Designing a minibinder against acylphosphatase

A tyrosine on a surface loop of acylphosphatase, with lysines and arginines around it, is the landmark of the site studied here. The binder is a helical miniprotein of 79 residues.

Target sequence: MPKLVSCDFEVFGKVQGVYFRKYTEKQATVLGLRGWCKNKSTGSVIGKIEGDETRVHQMMDWLKTTGSPKSNIVKAIFSEPKAIQDFSTRNFTIRR

Starting binder: RLEREIRELKRRMASYLRRAAREDPRLEEFARRALSLGSAREAEESLDRAVPLLVHFSDEAWREADEIYDRIQELAERE

Predicted complex (target, then binder):
């Protein structure tokens, strides 16, 4: 039985104005994850990822180490991944 | 009103891509096609194919592309 988890994130650094949100959407989609991300007025990118526990951890690693080509990630903060019964979202979206 | 806003977006996108094409000629095709796109969603698809060609461009060029993307998304939600 696959374990579905949910995790909130915030990524700090040079992450706005560098197409970070679109690359996040593409990576989440490749990993089969749902959720959302948006630019925070303070300069960070926040969001939520939901899906298979292994794939969520892979996405967390990507958010910590990779990002978009022009991004520079200073740090990433994650909530403790928690088990969920059902997805709260239909797909991965960019919010404004 | 929405049609006018989409037309203005296409002009902004074309202007941006023409300037970028001076640095990378592969962007010339994207610049020429920008004005003939039929919707904000088509503009999104086109810009997304062009963006990987910008990998070596300046920070300002990437910021402008991201701003155009935000405008595209705003209009796509209204379509």

The tyrosine is target Y19, which follows G17 and V18 in the loop. An adjoining target helix carries R21, K22, Y23 and E25, while target K14, P69, K70, I94 and R96 complete the site. The binder faces them mainly with its third and fourth helices. Every structure and binding outcome here is a computed prediction, with no affinity measurement behind it. Each trial makes a mutation in the working design, the best one so far, and is compared with it.

Q: In trial 1, what does D66H do in the binder's fourth helix?

A: It is predicted to weaken binding greatly. Binder D66 lies against target G17 and Y19, hydrogen-bonds to their backbone and forms a salt bridge with target R21. With histidine, the binder cannot be placed reliably. A carboxylate can accept backbone hydrogen bonds while pairing with arginine, a combination that the larger, mostly neutral ring probably cannot supply.

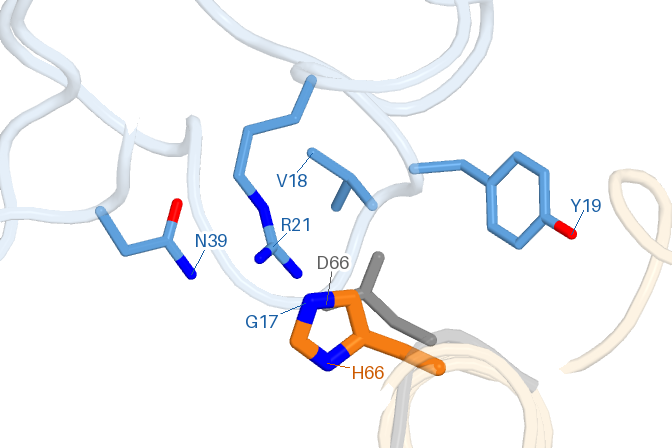
Binder D66H laid onto the earlier pose, with the old side chain gray, the new one orange and target G17, V18, Y19, R21 and N39 blue. Dashes in these pictures mark polar contacts in a single prediction; only those that persist from model to model count as bonds in the text.

Q: How does D66L fare in trial 2?

A: Computed binding goes down sharply, and no dependable complex emerges. Leucine branches like aspartate, but its side chain can neither hydrogen-bond to the target loop nor pair with target R21. A similar shape appears insufficient, and D66 stays.

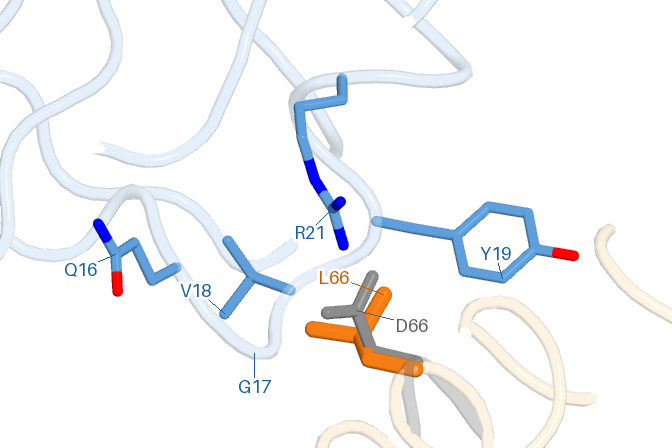
Binder D66L laid onto the earlier pose, beside target Q16, G17, V18, Y19 and R21.

Q: Trial 3 makes L47R in the binder's third helix. What follows?

A: The variant is predicted to bind much worse. Binder L47 only grazes target Y19, and the arginine variant has no trustworthy placement, so the contacts explain little. One possibility is that a long, positive side chain is unwelcome so near target K22. Leucine is retained.

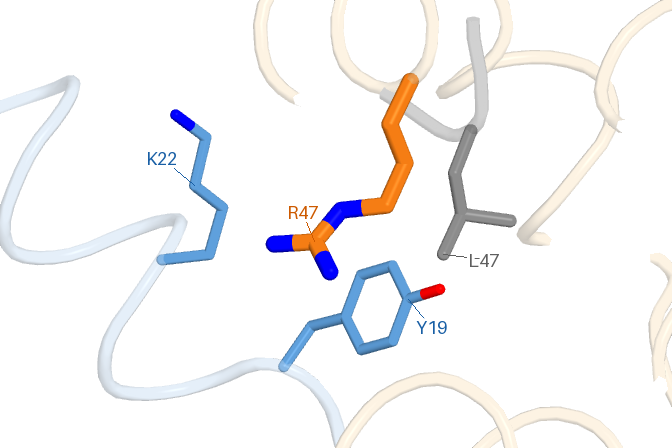
Binder L47R with target Y19 and K22.

Q: What comes of Q73L, in the binder's fourth helix, in trial 4?

A: It is predicted to boost binding greatly. Binder Q73 has no lasting contact with the target, whereas L73 rests against target R96. Arginine has a hydrocarbon stretch beneath its charged tip, so leucine plausibly finds nonpolar surface there that glutamine leaves unused. Q73L enters the working design.

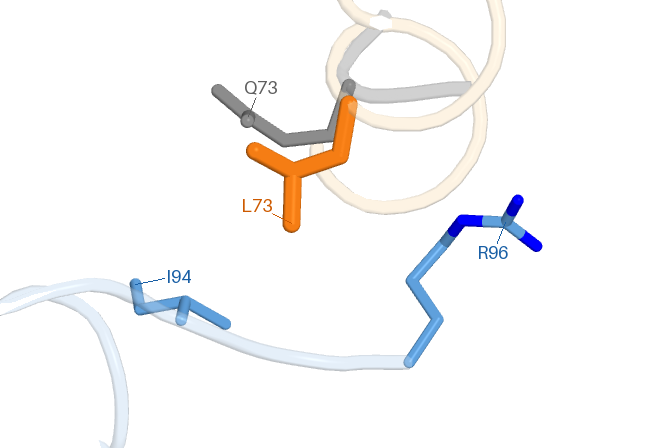
Binder Q73L with target I94 and R96.

Q: Trial 5 introduces D66K. How does binding respond?

A: The mutation is expected to hurt badly and is dropped. The binder's position becomes uncertain, leaving no new contacts to read. Lysine cannot accept the backbone hydrogen bonds from target G17 and Y19, and it would presumably repel target R21, which aspartate attracts.

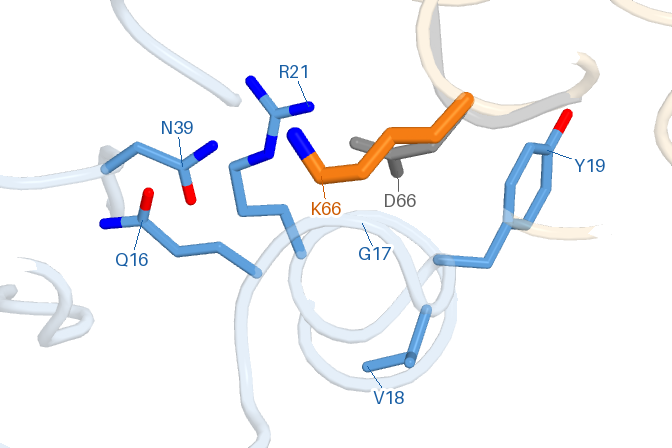
Binder D66K laid onto the earlier pose, near target Q16, G17, V18, Y19, R21 and N39.

Q: In trial 6, what is the effect of E44Y in the binder's third helix?

A: Computed binding goes down steeply. Binder E44 forms a salt bridge with target K22, although it also sits near the negative target E25. Tyrosine removes both the attraction and the repulsion, and no credible arrangement is found. This suggests that the salt bridge is worth more than the repulsion costs, though the ring's bulk may also matter. E44 remains.

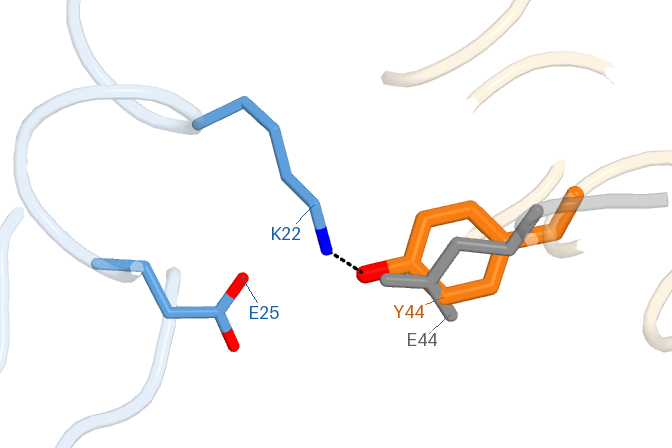
Binder E44Y with target K22 and E25.

Q: What does V51F, further along that helix, do in trial 7?

A: It is predicted to diminish binding severely. Binder V51 sits against target Y19, and phenylalanine reaches target Y23 as well. However, binder D48 loses its hydrogen bond to target Y19, and binder D66 loses its bond to that residue's backbone. The salt bridge with target R96 also passes from binder E77 to E74. The larger ring seems to gain surface by disturbing the polar contacts around the tyrosine, so valine is kept.

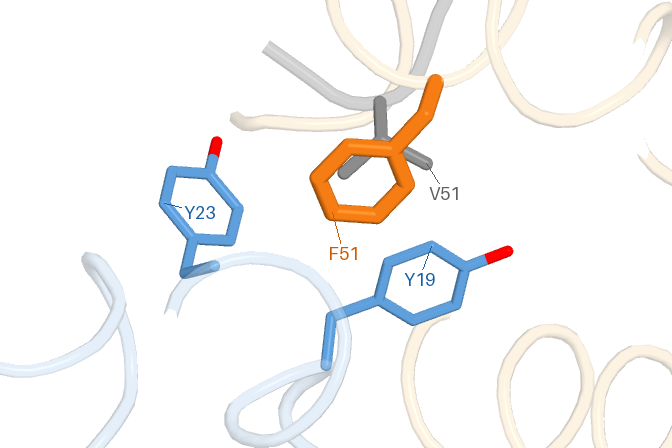
Binder V51F with target Y19 and Y23.

Q: Trial 8 makes A43L, also in the third helix. What is the result?

A: This design is predicted to bind better. Neither alanine nor leucine touches the target consistently. Elsewhere, binder D66 trades its backbone hydrogen bond with target G17 for one with V18, and binder E77 settles against target R96. These changes do not clearly explain the gain, which may come indirectly from packing within the binder. The working design becomes A43L+Q73L.

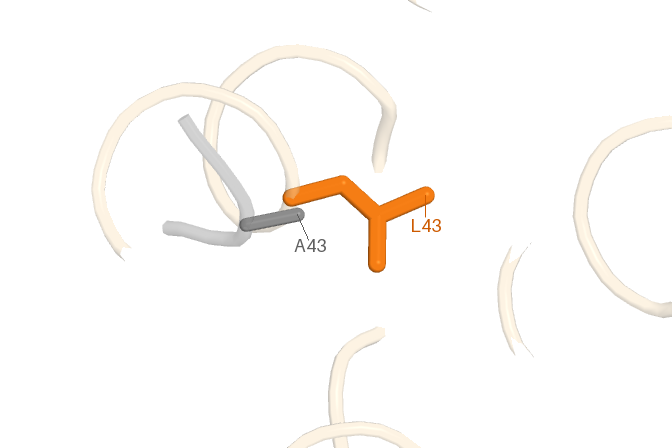
Binder A43L, with no target residue near enough to be drawn.

Q: How does Y69L, in the binder's fourth helix, fare in trial 9?

A: Computed binding goes up. Binder Y69 contacts target Y19, K22 and I94, and leucine keeps Y19 and K22. Binder E44 now leans on target K22, and binder E74 gains a salt bridge with target R96 as binder E77 lets go of it. The bond from binder D66 to target V18 disappears. A compact nonpolar side chain may simply fit better between the target's tyrosine and lysine. The working design is now A43L+Y69L+Q73L.

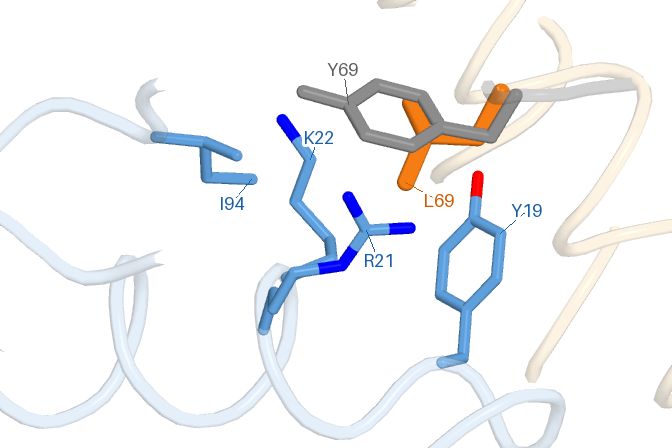
Binder Y69L with target Y19, R21, K22 and I94.

Q: What happens with L73D in trial 10?

A: The change is expected to hurt a great deal. In the working design, binder L73 lies against both target I94 and R96. Aspartate replaces that packing with a salt bridge to R96, and binder D70 gains a backbone hydrogen bond with the same arginine. Exposed polar contacts compete with water, which may be why they fail to repay the lost packing. Leucine, favored over glutamine and aspartate alike, stays.

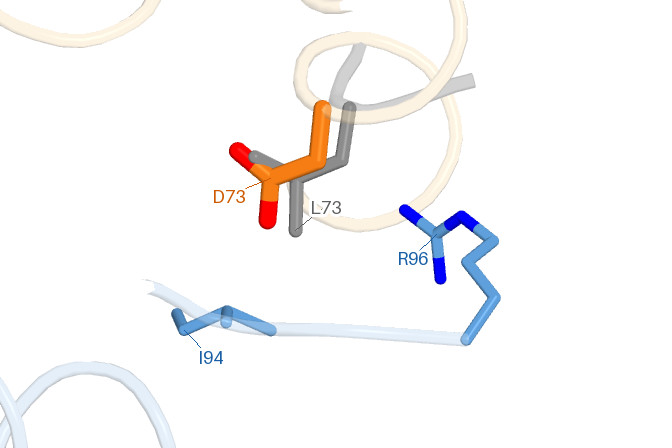
Binder L73D with target I94 and R96.

Q: Trial 11 places D48F in the binder's third helix. What does it do?

A: It is predicted to weaken binding. Binder D48 hydrogen-bonds to target Y19 and lies along target K22, forming a salt bridge with it. Phenylalanine touches target Y19, K22, Y23 and K26 but makes neither polar link. Binder V51 gains contact with target Y23, while binder L69 parts from target K22. Broader packing apparently falls short of replacing the polar links, and the mutation is discarded.

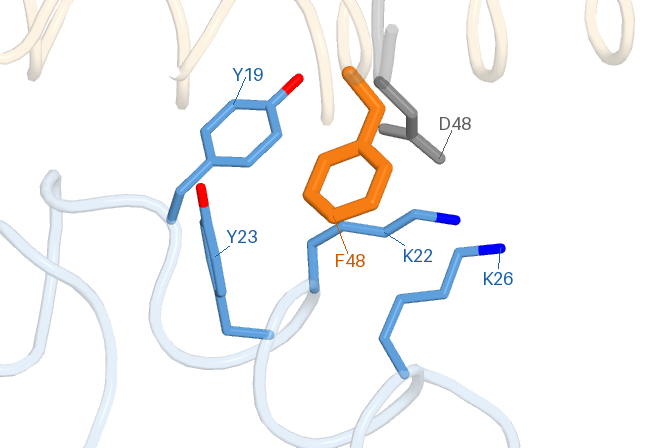
Binder D48F with target Y19, K22, Y23 and K26.

Q: In trial 12, how does L69E compare with the working design?

A: It is predicted to bind far worse. Binder L69 packs against target Y19 and K22. Glutamate still touches Y19, adds a hydrogen bond to it and forms a salt bridge with K22, but binder L73 loses its packing with target R96. The likely cost is stripping water from a charge in a spot that suits a nonpolar group. L69 is retained.

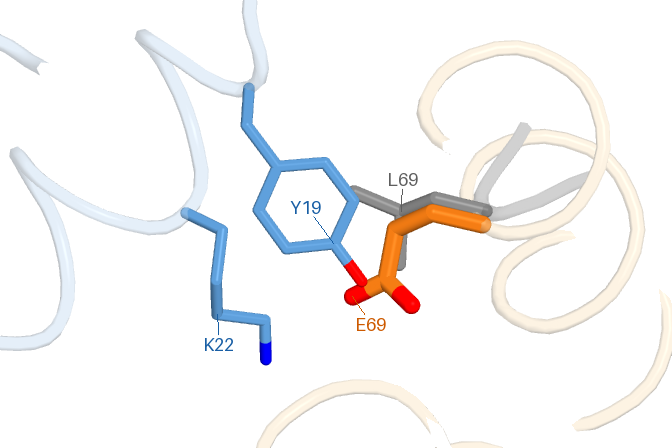
Binder L69E with target Y19 and K22.

Q: What does trial 13, D66V, produce?

A: Computed binding goes down by a wide margin, with no reliable placement of the binder. Valine offers nothing polar to the backbone of target G17 and Y19 or to target R21, which probably accounts for the loss. Its branching next to the backbone is also poorly suited to a helix. The working design is unchanged.

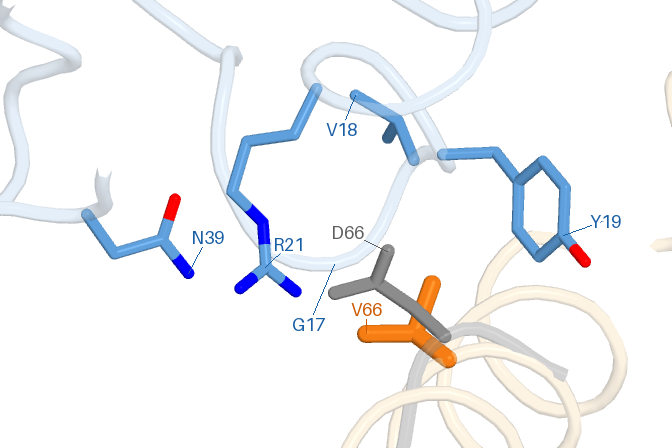
Binder D66V laid onto the earlier pose, beside target G17, V18, Y19, R21 and N39.

Q: Trial 14 makes D48E. What is its effect?

A: It is predicted to diminish binding sharply. Glutamate still touches target K22, but its salt bridge goes to target K26 instead, and the hydrogen bond to target Y19 is gone. Binder E44 stops packing against target K22, and binder W62 loses target V18 and P69. Together with D48F, this suggests that the position needs aspartate's short reach as well as its charge. D48 stays.

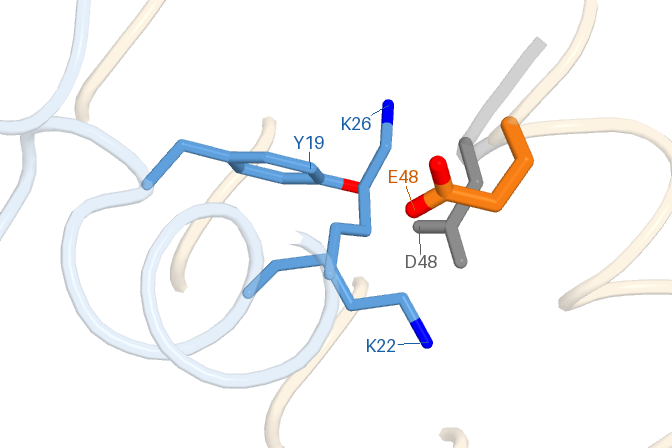
Binder D48E with target Y19, K22 and K26.

Q: How does the design respond to D66S in trial 15?

A: Serine is expected to hurt greatly. It touches target V18 but lacks aspartate's links to target G17, Y19 and R21, and the binder shifts. Binder D48 switches its salt bridge from target K22 to K26, and binder L47 leaves target Y19. Binder E44 moves away from target E25 and hydrogen-bonds to Y19, while binder D59 rests on target K70. The rearrangement implies that D66 helps hold the whole interface in register, and serine is not kept.

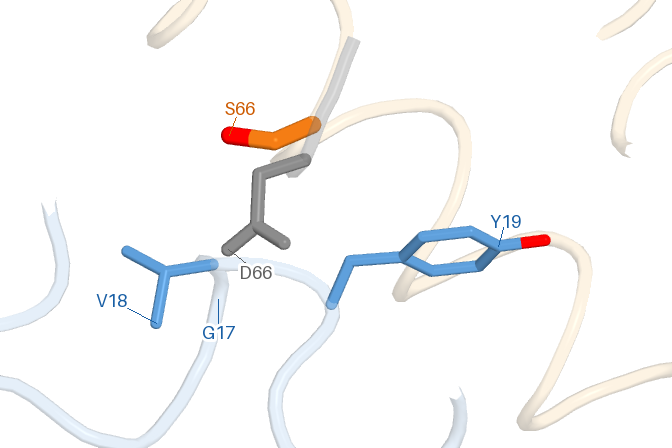
Binder D66S, with the old binder laid onto the new pose, near target G17, V18 and Y19.

Q: Trial 16 makes D66L again, now on A43L+Y69L+Q73L. What results?

A: The variant is predicted to bind much worse and is set aside. As in trial 2, its position on the target is unresolved. The mutations adopted since then evidently do not make up for aspartate's loop hydrogen bonds and its pairing with target R21.

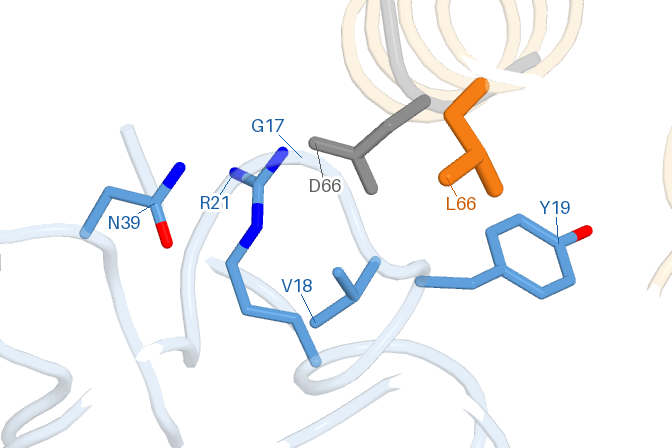
Binder D66L with target G17, V18, Y19, R21 and N39.

Q: What does D66I do in trial 17?

A: It is predicted to weaken binding severely, and no convincing complex forms. Like every other replacement tried here, isoleucine lacks the carboxylate that joins the target loop to target R21, the simplest explanation for their shared outcome. D66 remains.

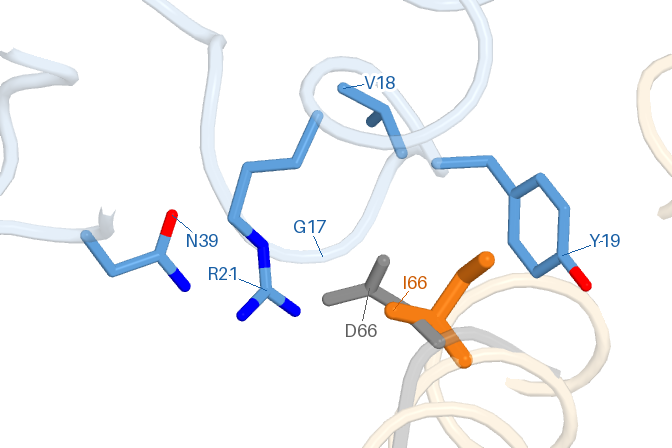
Binder D66I laid onto the earlier pose, beside target G17, V18, Y19, R21 and N39.

The best design overall is A43L+Y69L+Q73L. It is predicted to bind far better than the starting binder, and its interface is modelled with confidence.

Final binder: RLEREIRELKRRMASYLRRAAREDPRLEEFARRALSLGSARELEESLDRAVPLLVHFSDEAWREADEILDRILELAERE

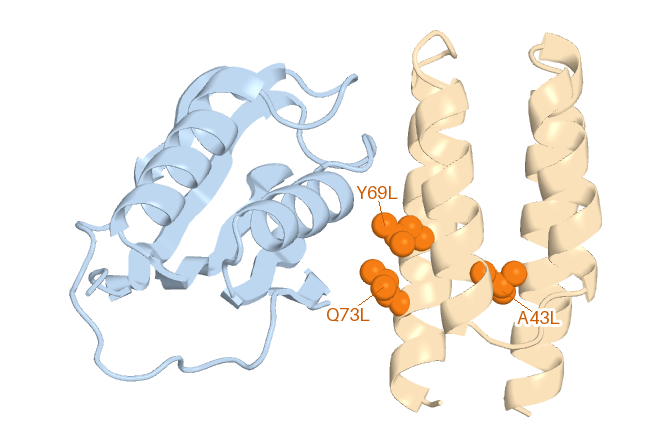
The whole final complex, with the target pale blue, the binder pale orange and the side chains of A43L+Y69L+Q73L as orange spheres.

Against this target, the predictions favor precisely placed aspartates with moderately sized nonpolar residues around them. Binder D66 engages the backbone of target G17 and Y19 and the charge of R21, and none of the basic, polar or nonpolar replacements tried can stand in for it. Binder D48 links target Y19 and K22, where even glutamate is disfavored, and binder E44 also pairs with that lysine.

For packing, the predictions favor binder L47, V51 and L69 around target Y19, and binder L73 against target I94 and R96. Leucine is also preferred at binder position 43, for reasons the contacts leave open. Binder W62 covers target V18, Y19, P69 and K70, and binder D59, D70 and E74 pair with the target's basic residues, but no trial tests those positions.

The changes to avoid, as modelled, are aromatic rings at binder positions 44, 48 and 51, arginine at 47, and acids at 69 and 73. Although the site is rich in positive charge, at positions 69 and 73 a fitting leucine is predicted to be worth much more than a new salt bridge.